Nanobody substitutions against glutathione synthetase

The target is glutathione synthetase from Gammaproteobacteria: MIKLGIVMDPISSINIKKDTSFAMLQEAQKRGYELHYMEMNDLYLHTGEARARTQTLSVQADKEHWYDFHGEQDIALHDLDVILMRKDPPFDTEYIYATYILERAEVKGTLIVNKPQSLRDCNEKLFTAWFPDLTPSTLVSRQC

The starting nanobody, numbered sequentially like the target: EVQLVESGGGLVQAGGSLRLSCVASGISISNNLMAWYRQPPGNERDWVATILKSKTAYADSVKGRFTVSRDNAKNTLYLQMNSLEPEDTATYYCWDLQNSIWGQGTLVTVSS

Predicted complex (target, then binder):
């Protein structure tokens, strides 16, 4: 089973009709991926290892109840197969540290979308959509 | 420069089989998330299968009939399609997540 992590703003605060991260979560769940939810402050380093406190997540298209958590765990980020970085800039110090934490997982084989250096550089050519069939033109919508 | 090239499409009778290939150049695909998509005539592009290392996932419509695999030595992604049905008629594309690129597609036509 593919384990997909997501770093995002609080899921309790999103508008599910307009949120592209929610659309990505719905599609990932439909494909049978295991969803691991985390926020920026859940990421940390311990003795050089990138780790996070995650929630196992499910989602549904219900504007009154669009998500559920199914357990909290503290994991090494390299145990995840893919991590979506969906926290929008600004580029504050916390955001920059998060990209470096994610990079330590990347060197151990975790796929980070987008690459941590691309997140820091805000290069439009390096932004990608995890699910390109949803909106091909949105590849450029994740600009700085 | 990174490039994906699909081949192996063609005309096949219902119940037949085809193997599609996607040859990558300019990158190694061994650790990338790779996927197959298909676009039926006049329709939107649909997800078919995903492979990441040894892990795979399939759309319900193809599960048990299609198998995604890769040959790291040849830097090639495969889609083995068995028990083909007319509704499998589409242009098939490979997709590389890390580089956000499509191949140009290979047409599969399944006649009844």
């Amino acid at each position: 089973m593919i384990k997909l992590g997501i770093v995002m703003d609080p899921i309790s605060s999103i508008n599910i009709k307009k949120d592209t991260s929610f659309a990505m979560l719905q599609e990932a769940q439909k494909r049978g991926y295991e969803l691991h939810y985390m926020e920026m402050n859940d990421l940390y380093l311990h003795t050089g290892e990138a780790r996070a406190r995650t929630q196992t997540l499910s989602v549904q298209a219900d504007k009154e109840h669009w998500y559920d958590f199914h357990g909290e765990q503290d994991i090494a980020l390299h145990d995840l197969d893919v991590i979506l970085m969906r926290k929008d800039p600004p580029f504050d110090t916390e955001y920059i540290y998060a990209t470096y934490i994610l990079e330590r997982a990347e060197v151990k084989g975790t796929l980070i979308v987008n690459k941590p250096q691309s997140l820091r550089d805000c290069n439009e050519k390096l932004f990608t959509a995890w699910f390109p069939d949803l909106t091909p033109s949105t590849l450029v919508s994740r600009q700085c | 420069e990174v490039q994906l090239v699909e081949s192996g499409g063609g005309l096949v009778q219902a119940g037949g089989s085809l193997r599609l290939s996607c040859v990558a150049s300019g990158i190694s695909i061994s650790n990338n998330l790779m996927a197959w998509y298909r676009q039926p005539p006049g329709n939107e592009r649909d997800w078919v299968a995903t492979i990441l290392k040894s892990k795979t996932a399939y759309a319900d419509s193809v599960k048990g009939r299609f198998t995604v695999s890769r040959d790291n030595a040849k830097n090639t992604l495969y889609l083995q399609m068995n028990s083909l049905e007319p509704e499998d008629t589409a242009t098939y594309y490979c997709w590389d997540l890390q580089n956000s690129i499509w191949g140009q597609g290979t047409l599969v036509t399944v006649s009844s």

All structures and effects described here are unverified predictions from a model, not measurements.

Trial 1 makes N32I in CDR1 and Q98I in CDR3. N32 has no stable contact, and Q98 rests against target L111. In predicted binding, the advantage goes to the parent, here the starting design. I32 grazes L111 and I98 keeps the existing packing, so the added hydrophobic surface seems to buy little.

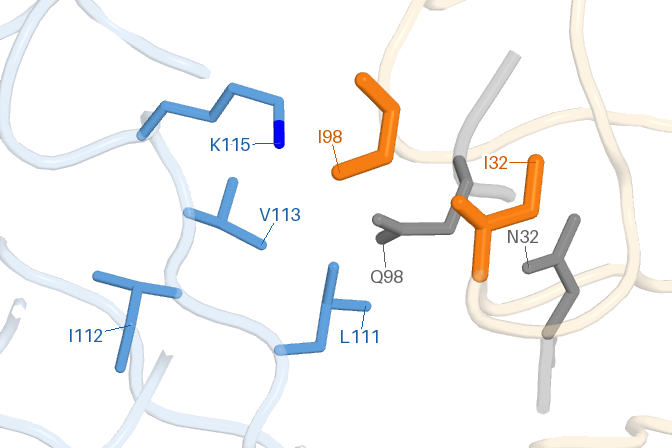
N32I and Q98I near target L111 and K115, with old side chains gray, new ones orange and target residues blue. In every panel, a dashed line is a polar contact in that particular model; the discussion ignores those that don't recur across predictions.

Trial 2 makes A57D in CDR2, where the alanine lightly touches target R31 and Y33. Relative to the parent, the variant is predicted to be a far poorer binder. The model cannot place it reliably. Despite the nearby arginine, the spot may be too confined for a carboxylate.

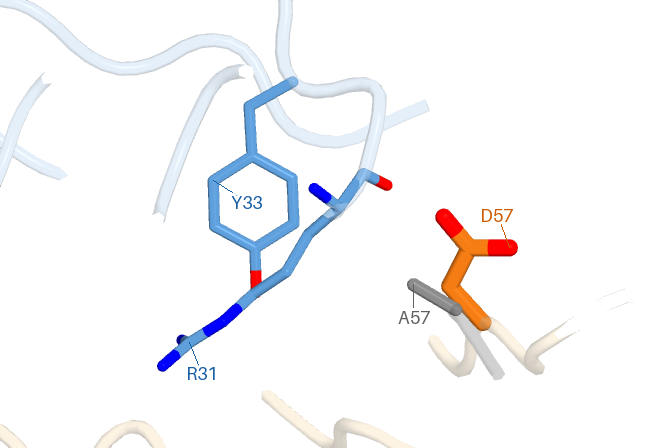
A57D beside target R31 and Y33.

Trial 3 combines A57G with Q98N, shortening the side chains next to target R31 and Y33 and against target L111, respectively. The pair is predicted to be strongly affinity-reducing. No dependable binding mode emerges. Glycine may loosen CDR2, or asparagine may fall short of L111; the trial cannot separate the two.

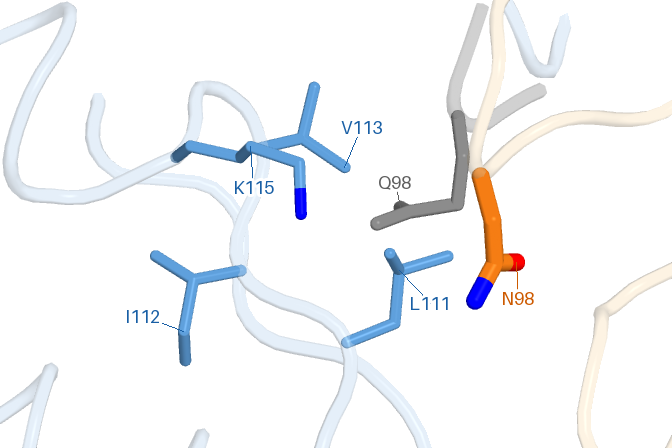
Q98N near target L111, V113 and K115.

Trial 4 makes L52S and K53R in CDR2. L52 lies against target D81 and L111, while K53 just reaches G109. The variant's engagement with the target likely intensifies, and it becomes the parent. S52 hydrogen-bonds to D81 and packs against I2, and R53 bonds to the H78 backbone. Binder T50 and A57 settle against target I2 and Y33, respectively, though K55 loses its bond to the M1 backbone. A hydroxyl plausibly suits the acidic D81 better than leucine does, but either substitution could be responsible.

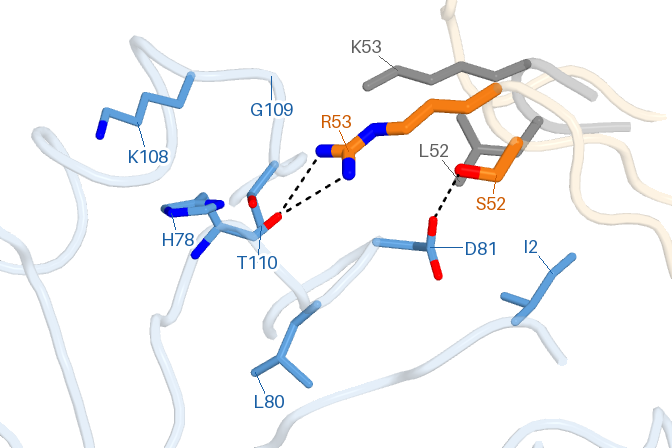
L52S and K53R among target I2, H78, D81 and G109.

Trial 5 makes A57H, replacing an alanine that now packs against target Y33. The substitution makes predicted binding much weaker. The complex no longer models convincingly. As with aspartate, the likely problem is too little room for anything beyond a methyl group.

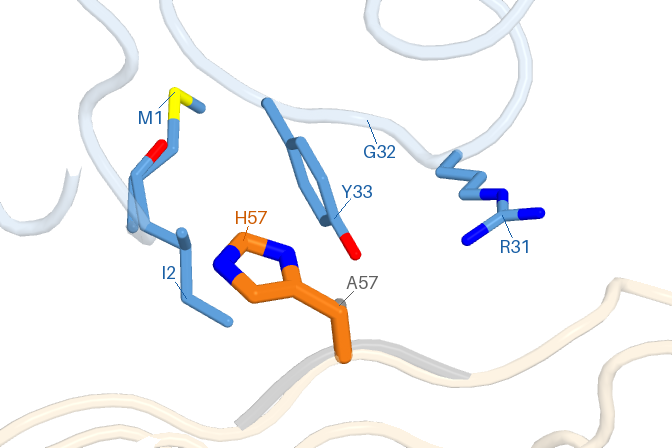
A57H, laid onto the parent's pose, near target R31, G32 and Y33.

Trial 6 makes N99Y and S100N, at CDR3 positions with no lasting target contact. By the model's account, this is a non-event for binding, and the parent stays. Y99 brushes target K115 and N100 hydrogen-bonds to T128. Elsewhere, binder N31 meets target G109, and R53 gains a salt bridge to D81 as S52 lets go of it. These gains and losses may cancel.

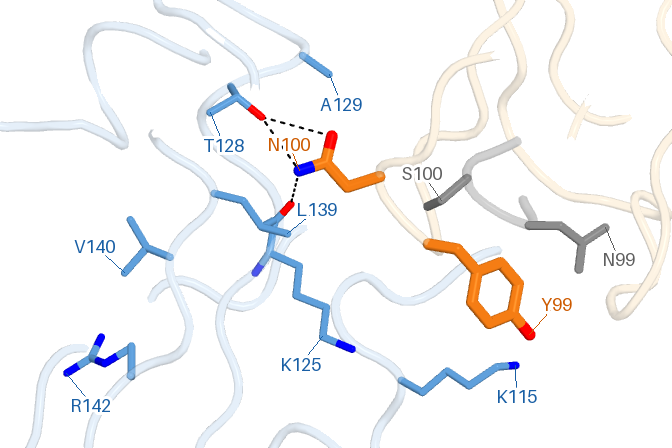
N99Y and S100N near target K115, T128 and A129.

Trial 7 pairs L33G in CDR1 with S100N. Binder L33 packs against target W130, and S100 has no regular partner. The predicted comparison favors the parent by a wide margin. N100 reaches target A129, but G33 holds no contact. Since S100N was tolerated in trial 6, losing the leucine's hydrophobic packing is the likelier cause.

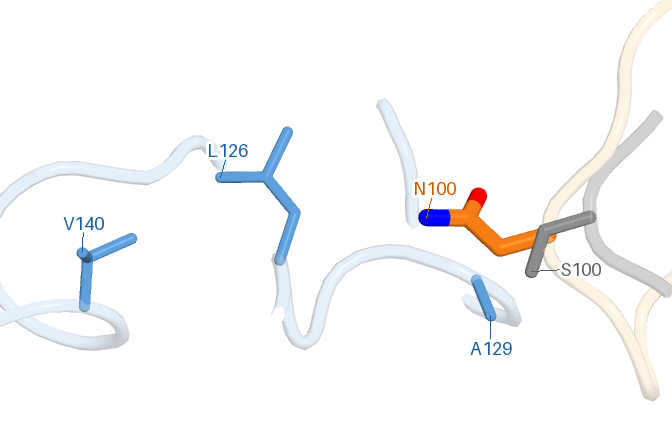
S100N near target L126, A129 and V140.

Trial 8 makes L97G in CDR3, removing another leucine that lies against target W130. Relative to the parent, the variant is predicted to be a far better binder, and it is carried forward. G97 only skims L111 and W130, but binder W95 now packs against W130 and L33 reaches target V82, while S52 leaves I2. The leucine probably kept its neighbors from seating closely, and glycine may also let the loop bend more favorably.

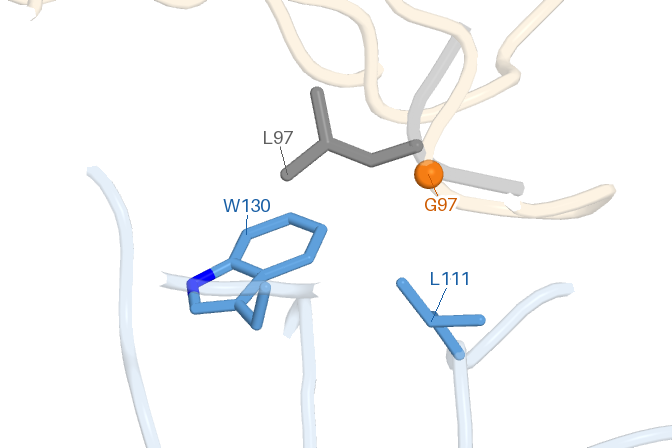
L97G beside target L111 and W130.

Trial 9 makes S52D, replacing the serine that hydrogen-bonds to target D81. The substitution is predicted to be strongly affinity-reducing. The model finds no trustworthy arrangement. Aspartate would exchange a hydrogen-bond donor for a negative charge facing another negative charge, a likely source of repulsion.

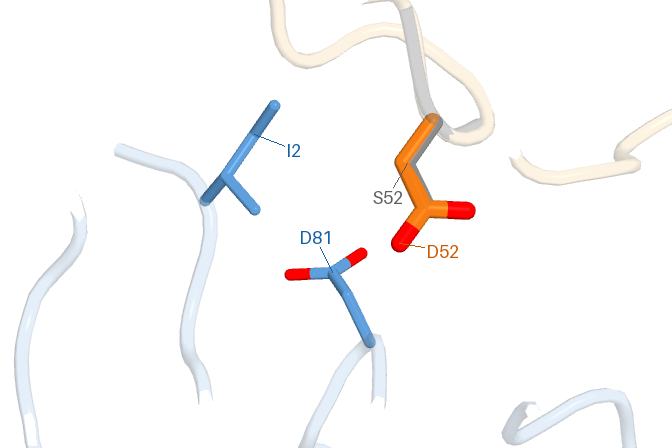
S52D, laid onto the parent's pose, beside target I2 and D81.

Trial 10 combines S52N with Q98I. S52 bonds to target D81, while Q98 packs against L111 and makes a backbone hydrogen bond with K115. Engagement with the target likely fades sharply. The variant's placement is uncertain. Asparagine may not reproduce serine's bonding geometry, but Q98I also appeared in the setback of trial 1, so both remain suspect.

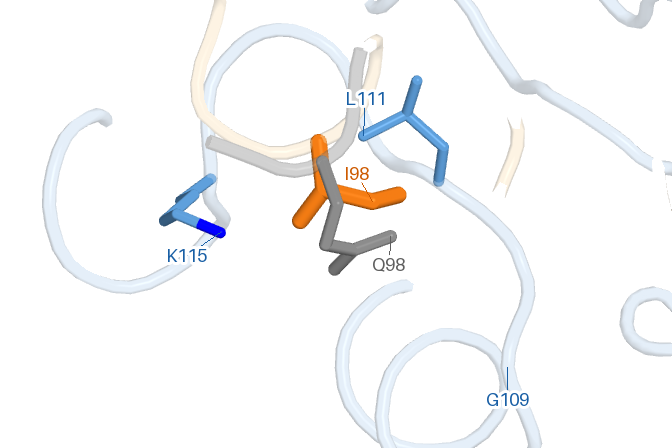
Q98I, laid onto the parent's pose, near target G109, L111 and K115.

Trial 11 makes S52D and T56L in CDR2, where S52 bonds to target D81 and T56 has only a glancing contact with I2. Together they make predicted binding much weaker. Again no reliable complex forms in the model. S52D alone had this effect, so the trial shows only that T56L does not rescue it.

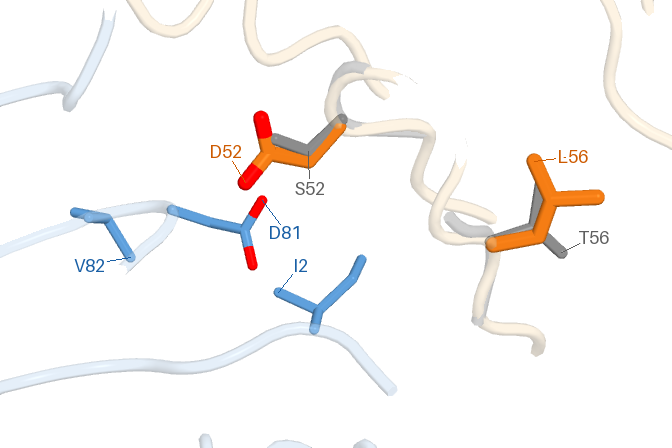
S52D and T56L, laid onto the parent's pose, near target I2, D81 and V82.

Trial 12 makes K55N in CDR2. The lysine packs against target I2 and forms a salt bridge with D81. On the model's reading, binding neither gains nor loses, and K55 is retained. N55 hydrogen-bonds to D81 and the M1 backbone while still touching I2. Binder W47 also meets target Y33, and R53 bonds to the K108 backbone. Neutral hydrogen bonds can apparently stand in for this salt bridge.

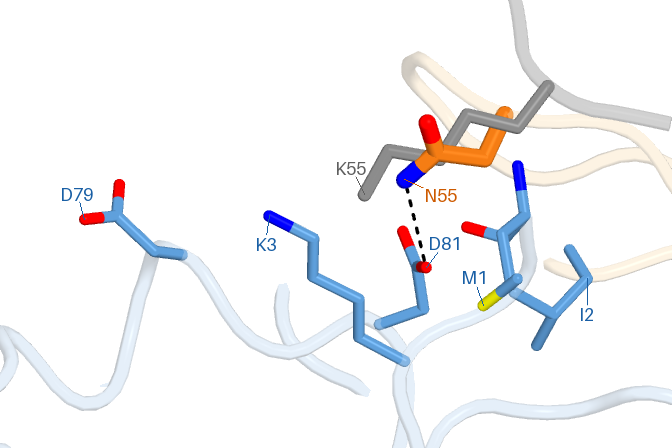
K55N near target M1, I2 and D81.

Trial 13 makes A57K and G97R. A57 sits against target Y33, and G97 lies just within reach of L111 and W130. In predicted binding, the parent holds a large advantage. The variant has no well-defined position on the target. Both substitutions put long, charged side chains where earlier trials favor small ones, so either could cause crowding.

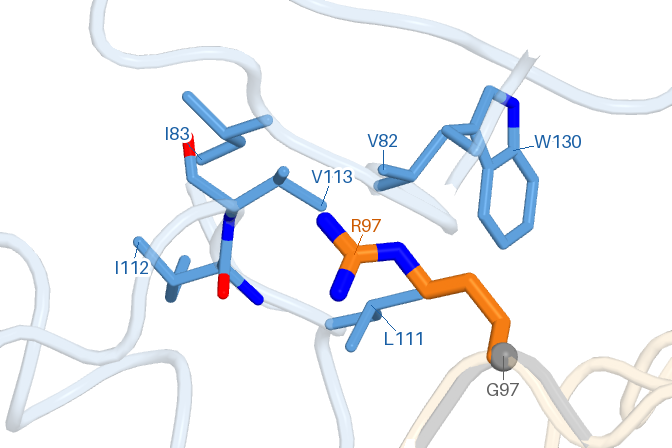
G97R, laid onto the parent's pose, among target V82, L111, V113 and W130.

Trial 14 makes S52N and R53H. S52 bonds to target D81, and R53 to the backbone of H78 and L80. Relative to the parent, this gives a far poorer predicted binder. The model does not settle on a complex. Histidine probably lacks arginine's reach, though S52N, shared with trial 10, could account for the result itself.

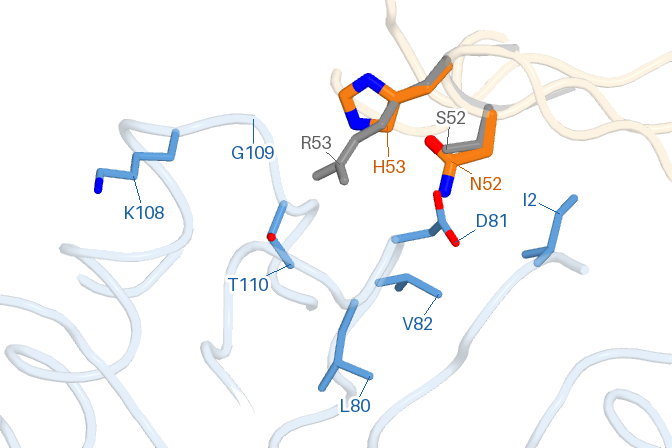
S52N and R53H, laid onto the parent's pose, near target L80, D81 and G109.

Trial 15 makes L33W and S52R. Binder L33 now packs against target D81, V82 and W130, and S52 bonds to D81. The pair is predicted to be affinity-reducing. W33 spans target I2, Y33, V82 and W130, while R52 forms a salt bridge with D81 and bonds to the G109 backbone. K55 reaches target M1, but R53 loses its bond to H78. The new contacts do not explain the decline, though two bulky residues may strain the fit of CDR2.

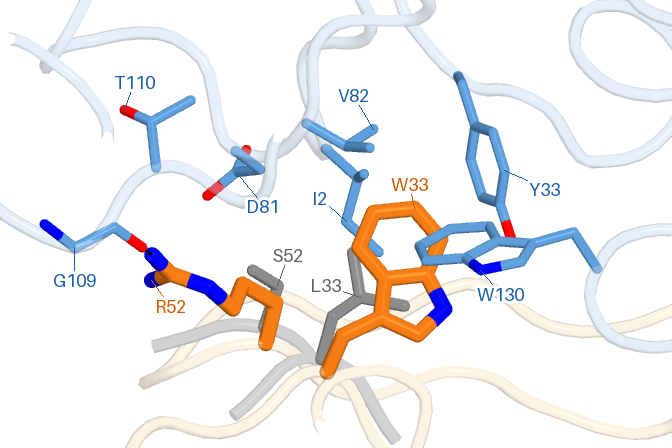
L33W and S52R among target Y33, D81, V82, G109 and W130.

Trial 16 makes N31R and L33F in CDR1. Binder N31 has no steady partner, and L33 lies against target D81, V82 and W130. Engagement with the target likely intensifies, and both substitutions are kept. F33 packs against target Y33, D81, V82 and L111, giving up W130. The binder's R31 only grazes K108, and R53 gains a salt bridge to D81. Phenylalanine filling a largely hydrophobic patch is the more plausible contributor, although neither substitution is tested alone.

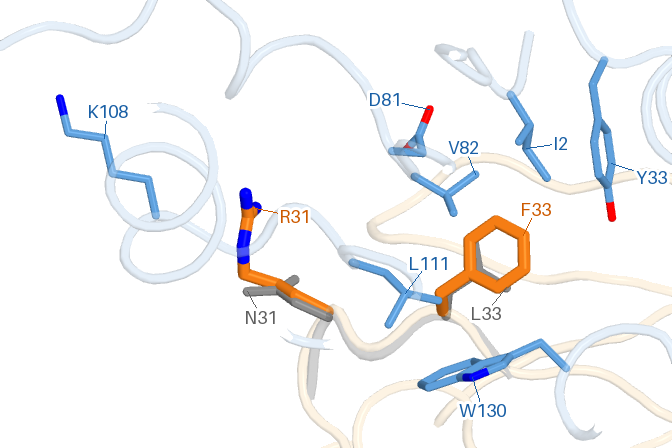
N31R and L33F near target Y33, D81, V82, K108 and L111.

The best design overall carries N31R, L33F, L52S, K53R and L97G. Its interface is modelled with confidence, and it is predicted to bind far better than the starting nanobody.

Final sequence: EVQLVESGGGLVQAGGSLRLSCVASGISISRNFMAWYRQPPGNERDWVATISRSKTAYADSVKGRFTVSRDNAKNTLYLQMNSLEPEDTATYYCWDGQNSIWGQGTLVTVSS

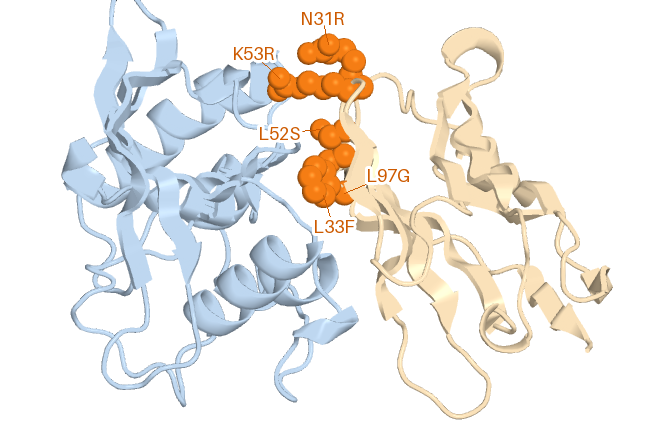
The final complex, with the target pale blue, the binder pale orange and the side chains that differ from the start as orange spheres.

The predictions favor a binder that surrounds target D81 with hydrogen-bond donors from CDR2: serine at 52, arginine at 53, which also reaches the H78 and L80 backbone, and lysine or asparagine at 55. Binder position 33 favors a hydrophobic side chain, with phenylalanine in the best design. Two positions do best small: alanine at 57 against target Y33, and glycine at 97, which appears to let W95 reach target W130. Binder Q98 holds the region around target G109, L111 and K115. The framework, never varied here, supplies Y37 and W47 against target R31, T50 against target I2 and Y33, and Y37 and W102 against target P132.

The predictions most clearly disfavor a negative charge at binder position 52, larger side chains at 57 and leucine at 97. Asparagine at 52, glycine at 33 and replacements for Q98 also look unfavorable, though each appears only alongside another substitution. Extra contacts from positions 99 and 100 bring no predicted benefit.